# Mutating a nanobody against an elongation factor Tu-like domain

The target is a translation elongation factor EFTu-like domain-containing protein from Blastopirellula marina, and the sequence here may be a single domain of it. The starting design is a nanobody that the model cannot place on the target with any confidence. All structures and binding effects described here are inferred by computation, and none has been observed experimentally.

Target sequence: MQFTVEEVFYIQPPVDRVVLVGTITNGTVRVGDKLVVHTSAGPVDVDVDNIESIQQGDLKQASKGQQVGLTLTGIRSDQPSKGDRVTPRGGA

Starting design: QVQLVESGGGLVQAGGSLRLSCAASGFTSLFYIGYWYRQAPGKEREWVAAILFGGRNTEYADSVKGRFTISRDNAKNTVYLQMNSLKPEDTAVYYCYVESRRNYWGQGTQVTVSA

Computed backbone of the complex, before any changes:
Amino acid sequence: MQFTVEEVFYIQPPVDRVVLVGTITNGTVRVGDKLVVHTSAGPVDVDVDNIESIQQGDLKQASKGQQVGLTLTGIRSDQPSKGDRVTPRGGA
Amino acid sequence: QVQLVESGGGLVQAGGSLRLSCAASGFTSLFYIGYWYRQAPGKEREWVAAILFGGRNTEYADSVKGRFTISRDNAKNTVYLQMNSLKPEDTAVYYCYVESRRNYWGQGTQVTVSA
């Protein structure tokens, strides 16, 4: 699984959520997956809380070629940037 | 040019309903976060509701939970606020706000709820 970050969103308090919009470039991501965001300051361990597409709303999973928003826990909005790669935790 | 135009405001009696619309134009993507804010006379602007891109993840201020519903129609690029069981304290100018690469505000629509 590989996902490339296209936009970073921070949904202001009281919602207070980080959402990465991007495209799945390989494999499949599922809600609950444990991932790593490869930021310029180093890797950040994250968990996938939600996956959302424009056309279908909430998804349980997304696969190669789909553009989705990933709602993540474990990361601050100032850590990721456009172009960062997201991969499975543990190299899977 | 991105523009947000609110409509649907007006005068309504307490207990009544109104539906606000926020028509978005100039966006090339539907990946934006939609919000409603309101500002009563002499008060600071306060958050009312938010809706994510897919239209299913919503959040509400405690003061409006159960009475207001935010929604969006991505085919029309429009964000809505259905306001039911309106109270005089809901009287305010309601603003559409969109968070994307840049932040955009509408000009506002007046809602007045009479006792």
């Amino acid at each position: 699984m590989q996902f490339t970050v296209e936009e970073v969103f921070y949904i202001q308090p009281p919602v207070d959520r980080v959402v990465l919009v991007g495209t799945i470039t390989n494999g499949t991501v599922r809600v609950g997956d444990k991932l790593v965001v490869h930021t310029s300051a180093g890797p950040v361990d994250v968990d996938v809380d939600n996956i959302e597409s424009i056309q279908q709303g909430d998804l349980k999973q997304a696969s190669k070629g789909q553009q989705v928003g990933l709602t993540l826990t474990g990361i601050r909005s100032d850590q990721p940037s456009k172009g960062d790669r997201v991969t499975p935790r543990g190299g899977a | 040019q991105v523009q947000l135009v609110e409509s649907g405001g007006g005068l309504v009696q307490a207990g009544g309903s109104l539906r606000l619309s926020c028509a978005a134009s100039g966006f090339t993507s539907l990946f934006y976060i939609g919000y409603w804010y309101r500002q009563a006379p002499g008060k600071e602007r306060e958050w009312v509701a938010a809706i994510l891109f897919g239209g299913r993840n919503t959040e509400y201020a405690d003061s409006v939970k159960g009475r207001f519903t935010i929604s969006r129609d991505n085919a029309k690029n429009t964000v809505y606020l259905q306001m039911n069981s309106l109270k005089p304290e809901d009287t305010a100018v309601y603003y559409c706000y969109v968070e994307s690469r840049r932040n955009y505000w509408g000009q506002g629509t007046q809602v007045t709820v009479s006792a």

Residues are numbered sequentially along each chain, without an antibody numbering scheme, and belong to the nanobody unless identified as the target's. CDR1, CDR2 and CDR3 are its binding loops. Each design is made from, and compared with, the reference: the best design so far, initially the starting one.

Design 1. Tryptophan in place of Phe53, together with leucine in place of Gly54, is predicted to diminish binding. Both mutations add bulk to CDR2, and losing glycine also restricts the shapes the backbone can take. Neither this design nor the reference has a reliable pose, so contacts cannot explain the decline or assign it to either mutation.

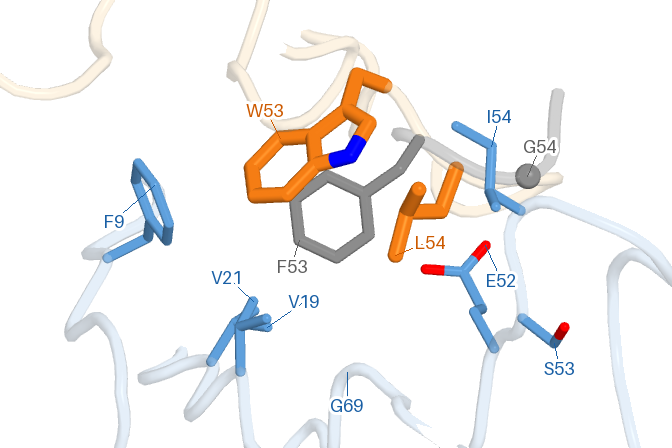
Tryptophan in place of Phe53 and leucine in place of Gly54, with target Phe9, Val19, Val21, Glu52 and Ile54; in close-ups, old side chains are gray, new ones orange and target residues blue. Dashes in these pictures mark polar contacts in a single prediction; the text follows the consensus of the predictions, so the two can differ.

Design 2. With phenylalanine in place of Tyr35 in CDR1, computed binding stays about level. The ring, now without its hydroxyl, rests against the target's Ile11, whereas the tyrosine has no dependable placement. The nonpolar pairing is chemically sensible but brings no clear gain, and the mutation is not kept.

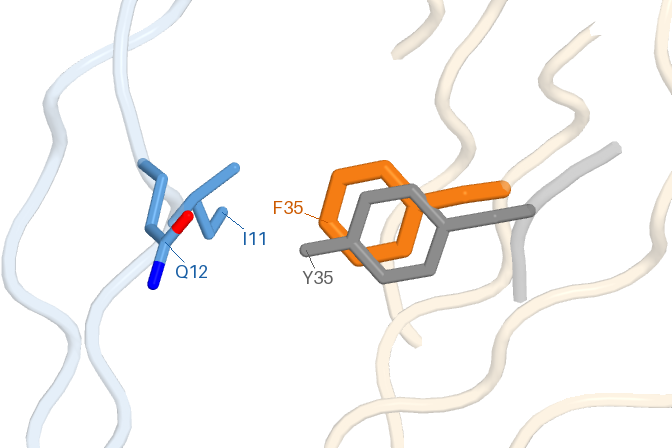
Phenylalanine in place of Tyr35, with target Ile11 and Gln12.

Design 3. Lysine in place of Arg56 in CDR2 leaves predicted binding much as it is. The arginine's position is uncertain, and the lysine only grazes the target's Asp58. The swap preserves the positive charge and forms no salt bridge, which may be why so little changes.

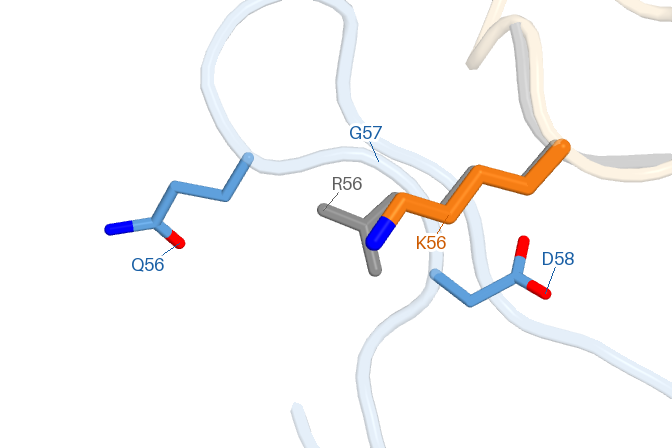
Lysine in place of Arg56, with target Gln56, Gly57 and Asp58.

Design 4. Serine in place of Asn57, also in CDR2, performs about as well as the reference in silico. Where the reference offers no trustworthy contacts, the serine hydrogen-bonds to the target's Asn50, Glu52 and Asp58. A hydroxyl suits this polar, acidic patch, but hydrogen bonds must compete with water and need not yield a net benefit. Asn57 stays.

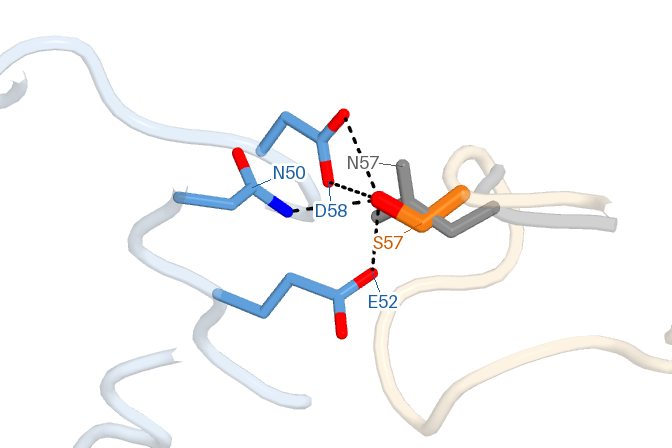
Serine in place of Asn57, with target Asn50, Glu52 and Asp58.

Design 5. Tyrosine in place of Arg101 makes no real difference to computed binding. The mutation trades a positive charge in CDR3 for an aromatic ring. The nanobody's placement is unresolved with either residue, so there are no contacts to interpret.

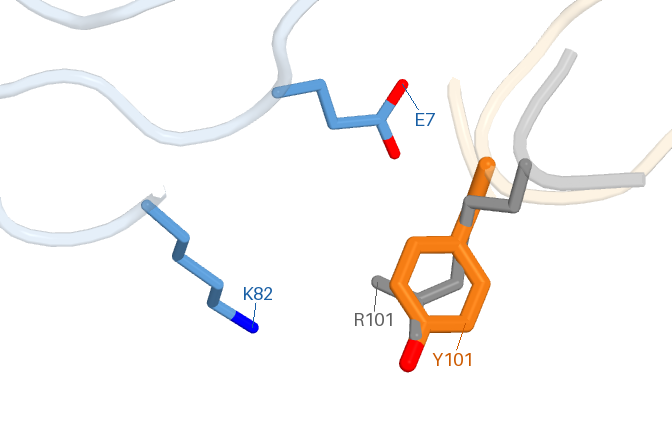
Tyrosine in place of Arg101, with target Glu7 and Lys82.

Design 6. With serine in place of Phe31 in CDR1, the nanobody is less likely to bind, by the model. Neither version settles into a credible pose. Still, this lone mutation exchanges a large aromatic ring for a small polar group, which suggests that the ring supplies useful nonpolar surface.

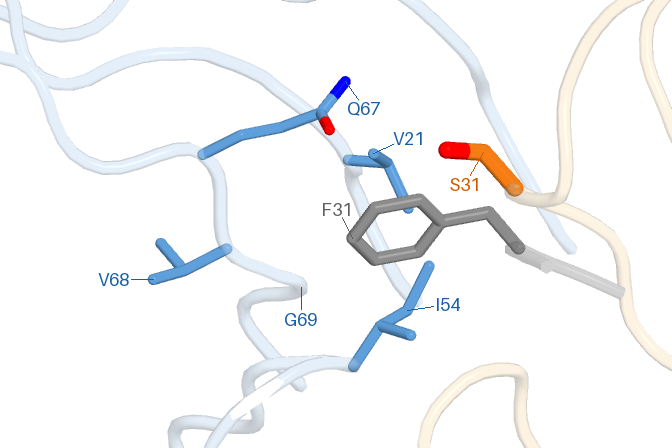
Serine in place of Phe31, with target Val21, Ile54, Gln67, Val68 and Gly69.

Design 7. Glutamine in place of Gly55 in CDR2 scores about even with the reference in the model. The glycine cannot be placed reliably, and the glutamine makes no lasting contact with the target. A polar side chain left in solvent would plausibly have little effect.

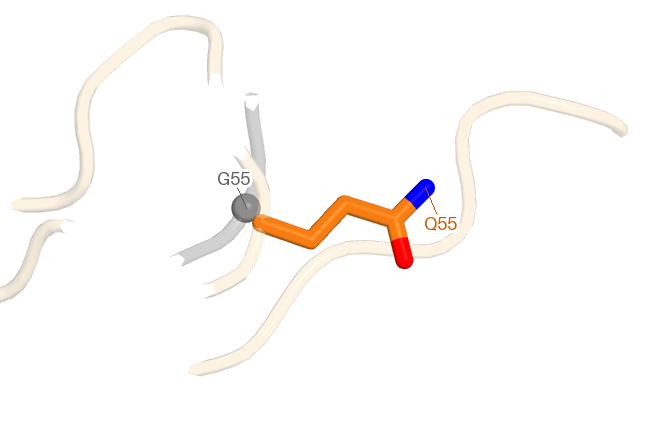
Glutamine in place of Gly55, with no target residue close enough to be drawn.

Design 8. Lysine in place of Glu59 in CDR2 leaves computed binding essentially unchanged. The pose is uncertain before and after. Since even reversing the charge hardly registers, this position does not appear to be what limits the starting design.

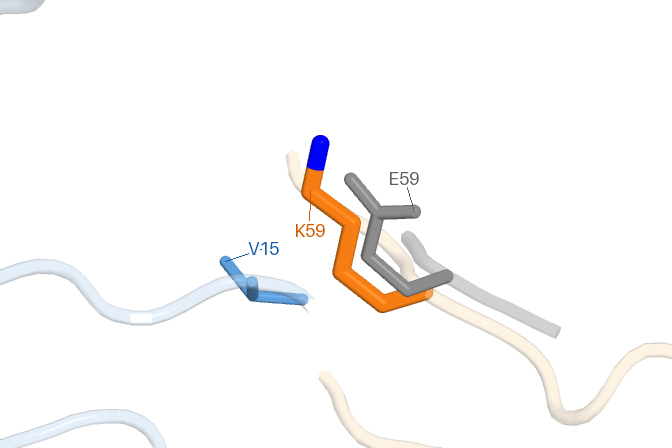
Lysine in place of Glu59, with target Val15.

Design 9. Leucine in place of Glu59, with tryptophan in place of Ser100, is predicted to neither boost nor diminish binding appreciably. The mutations add hydrophobic surface to CDR2 and CDR3 respectively, yet the model still finds no convincing pose. Their separate effects are unknown, and neither is carried forward.

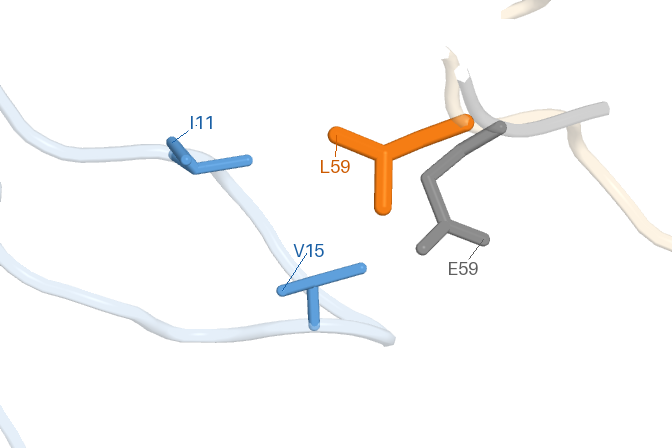
Leucine in place of Glu59, with target Ile11 and Val15.

Design 10. Phenylalanine in place of Ile33, paired with lysine in place of Asn57, underperforms in silico. CDR1 receives a broader, rigid side chain and CDR2 a long, positively charged one. With no firm pose on either side of the comparison, the cause remains open, and either mutation could be responsible.

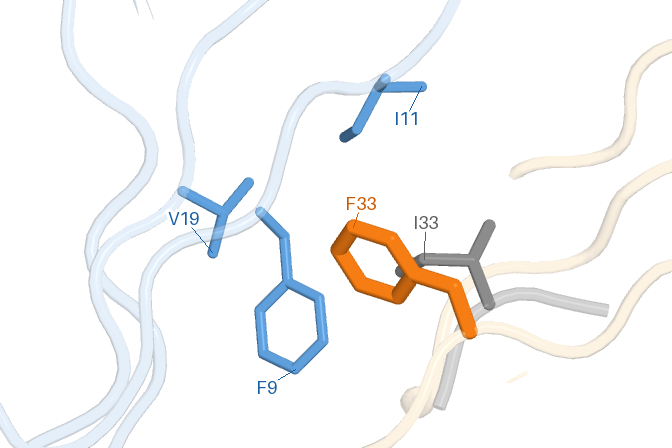
Phenylalanine in place of Ile33, with target Phe9, Ile11 and Val19.

Design 11. With alanine in place of Ser100 in CDR3, predicted binding holds roughly steady. The serine has no secure placement, and the alanine merely brushes the target's Phe9. Removing a hydroxyl at such a marginal contact seems to matter little, so the starting design remains the reference.

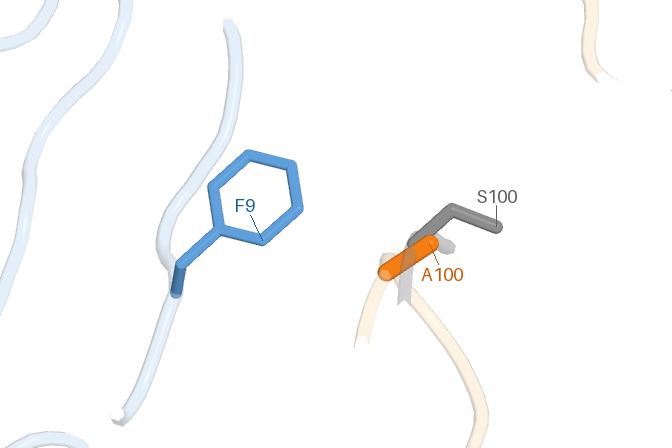
Alanine in place of Ser100, with target Phe9.

Design 12. Glutamine in place of Glu99 in CDR3 is predicted to boost binding. The model goes from an uncertain pose to one in which Gln99 lies against the target's Phe9 and hydrogen-bonds to the backbone of its Tyr10. Glutamine is nearly the same shape as glutamate, but it is neutral and can donate hydrogen bonds. It probably suits a strand backbone beside an aromatic ring, where burying a negative charge would be costly. This design becomes the reference.

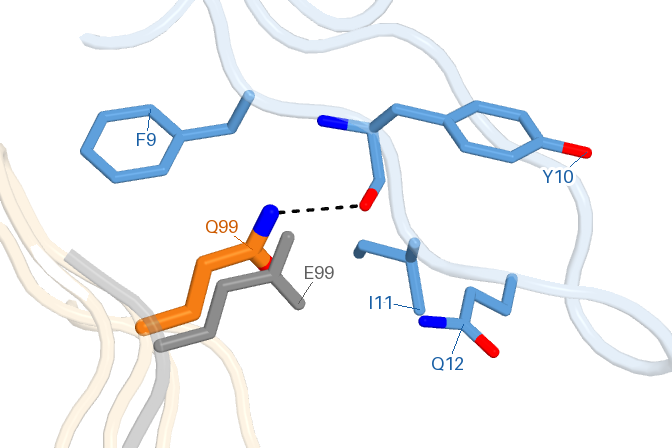
Glutamine in place of Glu99, with target Phe9, Tyr10, Ile11 and Gln12.

Design 13. With tryptophan in place of Phe31, computed binding goes up. In the reference, this CDR1 phenylalanine sits against the target's Val21, Ile54, Gln67 and Val68. Tryptophan keeps those contacts, reaches the target's Gly69 and hydrogen-bonds to its Gln67. Elsewhere, framework Tyr37 gains a hydrogen bond to the target's Gln12. The larger ring system, which carries an NH donor, seems well matched to a nonpolar patch with a polar rim. Trp31 joins Gln99 in the new reference.

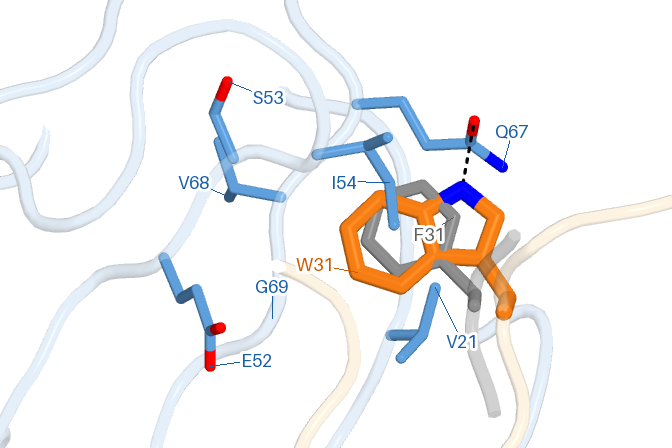
Tryptophan in place of Phe31, with target Val21, Ile54, Gln67, Val68 and Gly69.

Design 14. Glutamine in place of Trp31 scores far below the reference in the model. The tryptophan's packing around the target's Val21 and Ile54 and its hydrogen bond to target Gln67 give way to a pose that can no longer be trusted. Glutamine can donate hydrogen bonds too, but lacks a broad nonpolar face. As with serine earlier, a polar side chain appears to be a poor substitute for the ring.

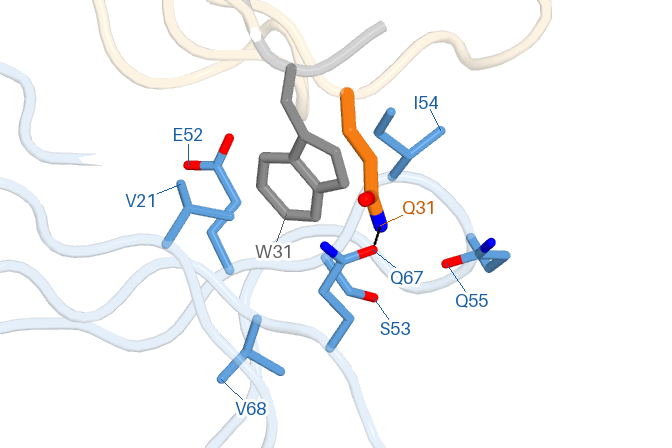
Glutamine in place of Trp31, with target Val21, Ile54, Gln67 and Val68.

Design 15. With leucine in place of Phe53 in CDR2, computed binding goes down. The phenylalanine spans the target's Phe9, Val19, Val21, Glu52 and Ile54, whereas leucine retains only Phe9 and Val19 among these. Gly54 also loses its backbone hydrogen bond to target Glu52, and Arg101 its packing against target Glu7. Leucine is hydrophobic but apparently too small to cover the patch. Size may not be everything, since tryptophan here also fared worse, though alongside another mutation.

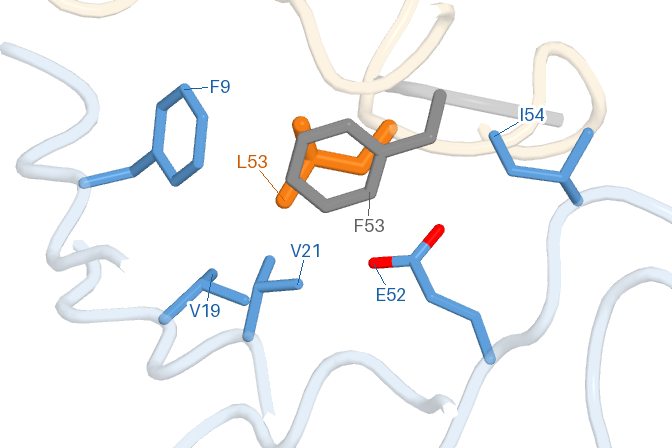
Leucine in place of Phe53, with target Phe9, Val19, Val21, Glu52 and Ile54.

Design 16. Methionine in place of Trp31 makes the nanobody less likely to bind, by the model. It still meets the target's Val21 and Ile54, but gives up the packing on target Gln67, Val68 and Gly69, along with the hydrogen bond. New contacts from Leu52 to target Glu52 and from Phe53 to target Gly69 do not make up the difference. A slender, flexible chain seems to replace only part of the ring's surface, so Trp31 stays.

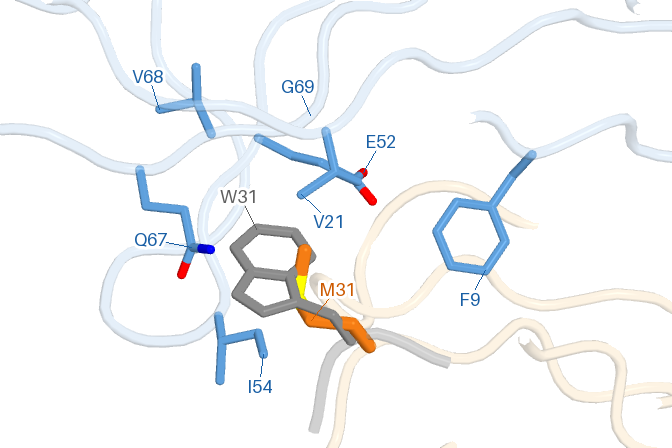
Methionine in place of Trp31, with target Val21, Ile54, Gln67, Val68 and Gly69.

Design 17. Arginine in place of Tyr35, combined with glutamine in place of Ser100, is predicted to diminish binding. Tyr35 lightly touches the target's Tyr10 and Ile11, and the arginine is just as loose against its Ile11 and Gln12. Ser100 skims the target's Glu7 and Phe9, and the glutamine only the latter. Meanwhile Tyr37 loses its hydrogen bond to target Gln12, and Phe53 its contact with target Val21. The longer side chains may unsettle neighboring contacts, but their effects cannot be separated.

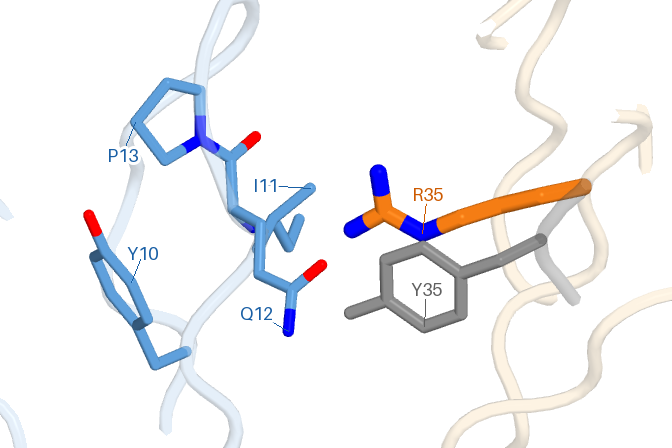
Arginine in place of Tyr35, with target Tyr10, Ile11, Gln12 and Pro13.

Design 18. Serine in place of Arg56 performs on a par with the reference in silico. The arginine has only glancing contact with the target's Gln56, Gly57 and Asp58, while serine hydrogen-bonds to that aspartate. Elsewhere, the hydrogen bond from Tyr37 to target Gln12 and the salt bridge from Arg101 to target Glu7 disappear. Gains and losses may cancel. As with lysine, the position looks tolerant, and Arg56 is retained.

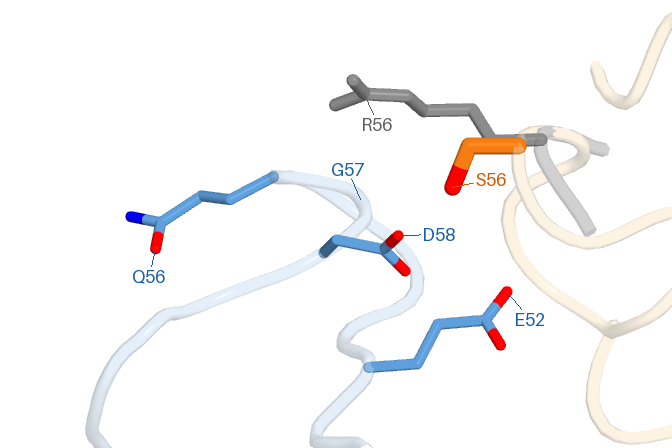
Serine in place of Arg56, with target Glu52, Gln56, Gly57 and Asp58.

Design 19. With phenylalanine in place of Tyr35 and glycine in place of Ser100, computed binding goes up sharply. The tyrosine's faint contact with the target's Tyr10 and Ile11 becomes proper packing of Phe35 on that isoleucine. Gly100, like the serine, only skirts the target's Glu7 and Phe9. Ala50 now meets target Ile11 while Leu52 leaves it, and Tyr37 packs against target Gln12. Shedding the ring's hydroxyl may allow a closer nonpolar fit, and glycine may let CDR3 adjust. However, Phe35 alone made little difference in the starting design and Gly100 is untested alone, so the credit goes to the pair in this background. Both are kept.

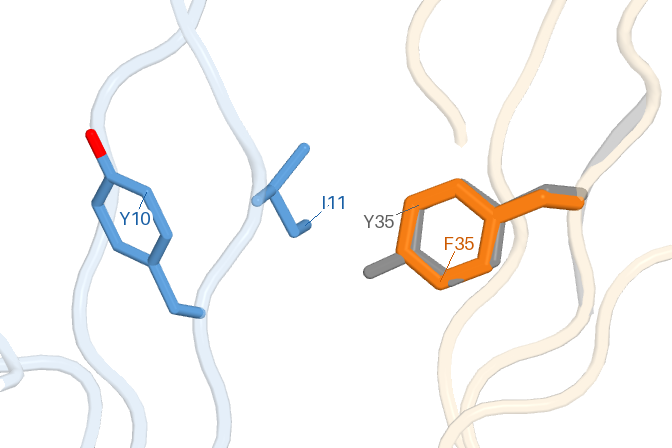
Phenylalanine in place of Tyr35, with target Tyr10 and Ile11.

The best design overall is design 19, which carries Trp31, Phe35, Gln99 and Gly100. In the model it scores far above the starting design and has a confidently placed interface.

Final design: QVQLVESGGGLVQAGGSLRLSCAASGFTSLWYIGFWYRQAPGKEREWVAAILFGGRNTEYADSVKGRFTISRDNAKNTVYLQMNSLKPEDTAVYYCYVQGRRNYWGQGTQVTVSA

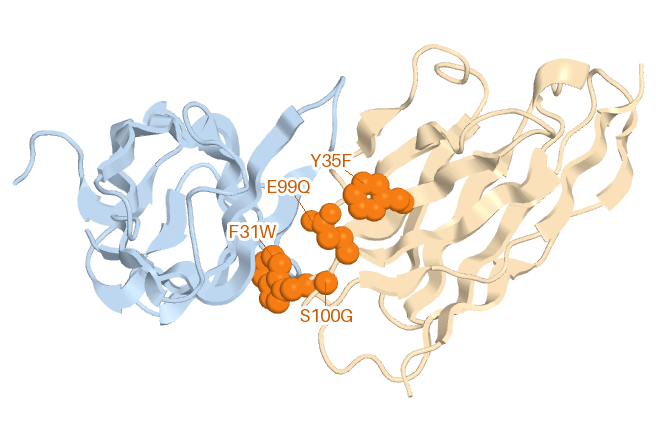
The whole final complex, with the target pale blue, the nanobody pale orange and the side chains that differ from the start as orange spheres.

Against this target, the predictions favor aromatic coverage of a largely nonpolar strand surface. Position 31 does best with tryptophan, which covers the target's Val21, Ile54 and Val68 and hydrogen-bonds to its Gln67. Position 53 favors phenylalanine, stretching from the target's Phe9 to its Ile54. Position 99 favors neutral glutamine, which packs on target Phe9 and bonds to the backbone of target Tyr10. Phenylalanine at 35, against target Ile11, is favored in combination with glycine at 100.

The rest of the modelled interface surrounds these residues, though its preferences are less well tested. Leu30 meets target Ile54, Ile33 and Ala50 help cover target Ile11, and framework Tyr37 and Trp47 engage the target loop bearing Gln12, Pro14 and Val15. Along the polar edge, the Gly54 backbone bonds to target Glu52, Asn57 bonds to target Glu52 and Asp58, and Glu59 forms a salt bridge with target Arg17. Single mutations at positions 55, 56, 57, 59 and 101 barely move predicted binding, although most were tried only in the poorly placed starting design.

The predictions argue against serine, glutamine or methionine at 31, leucine at 53 and a negative charge at 99. They also disfavor, as pairs, Trp53 with Leu54, Phe33 with Lys57, and Arg35 with Gln100. What they favor most is a close fit over the target's nonpolar patch, with neutral hydrogen-bonding groups at its margins.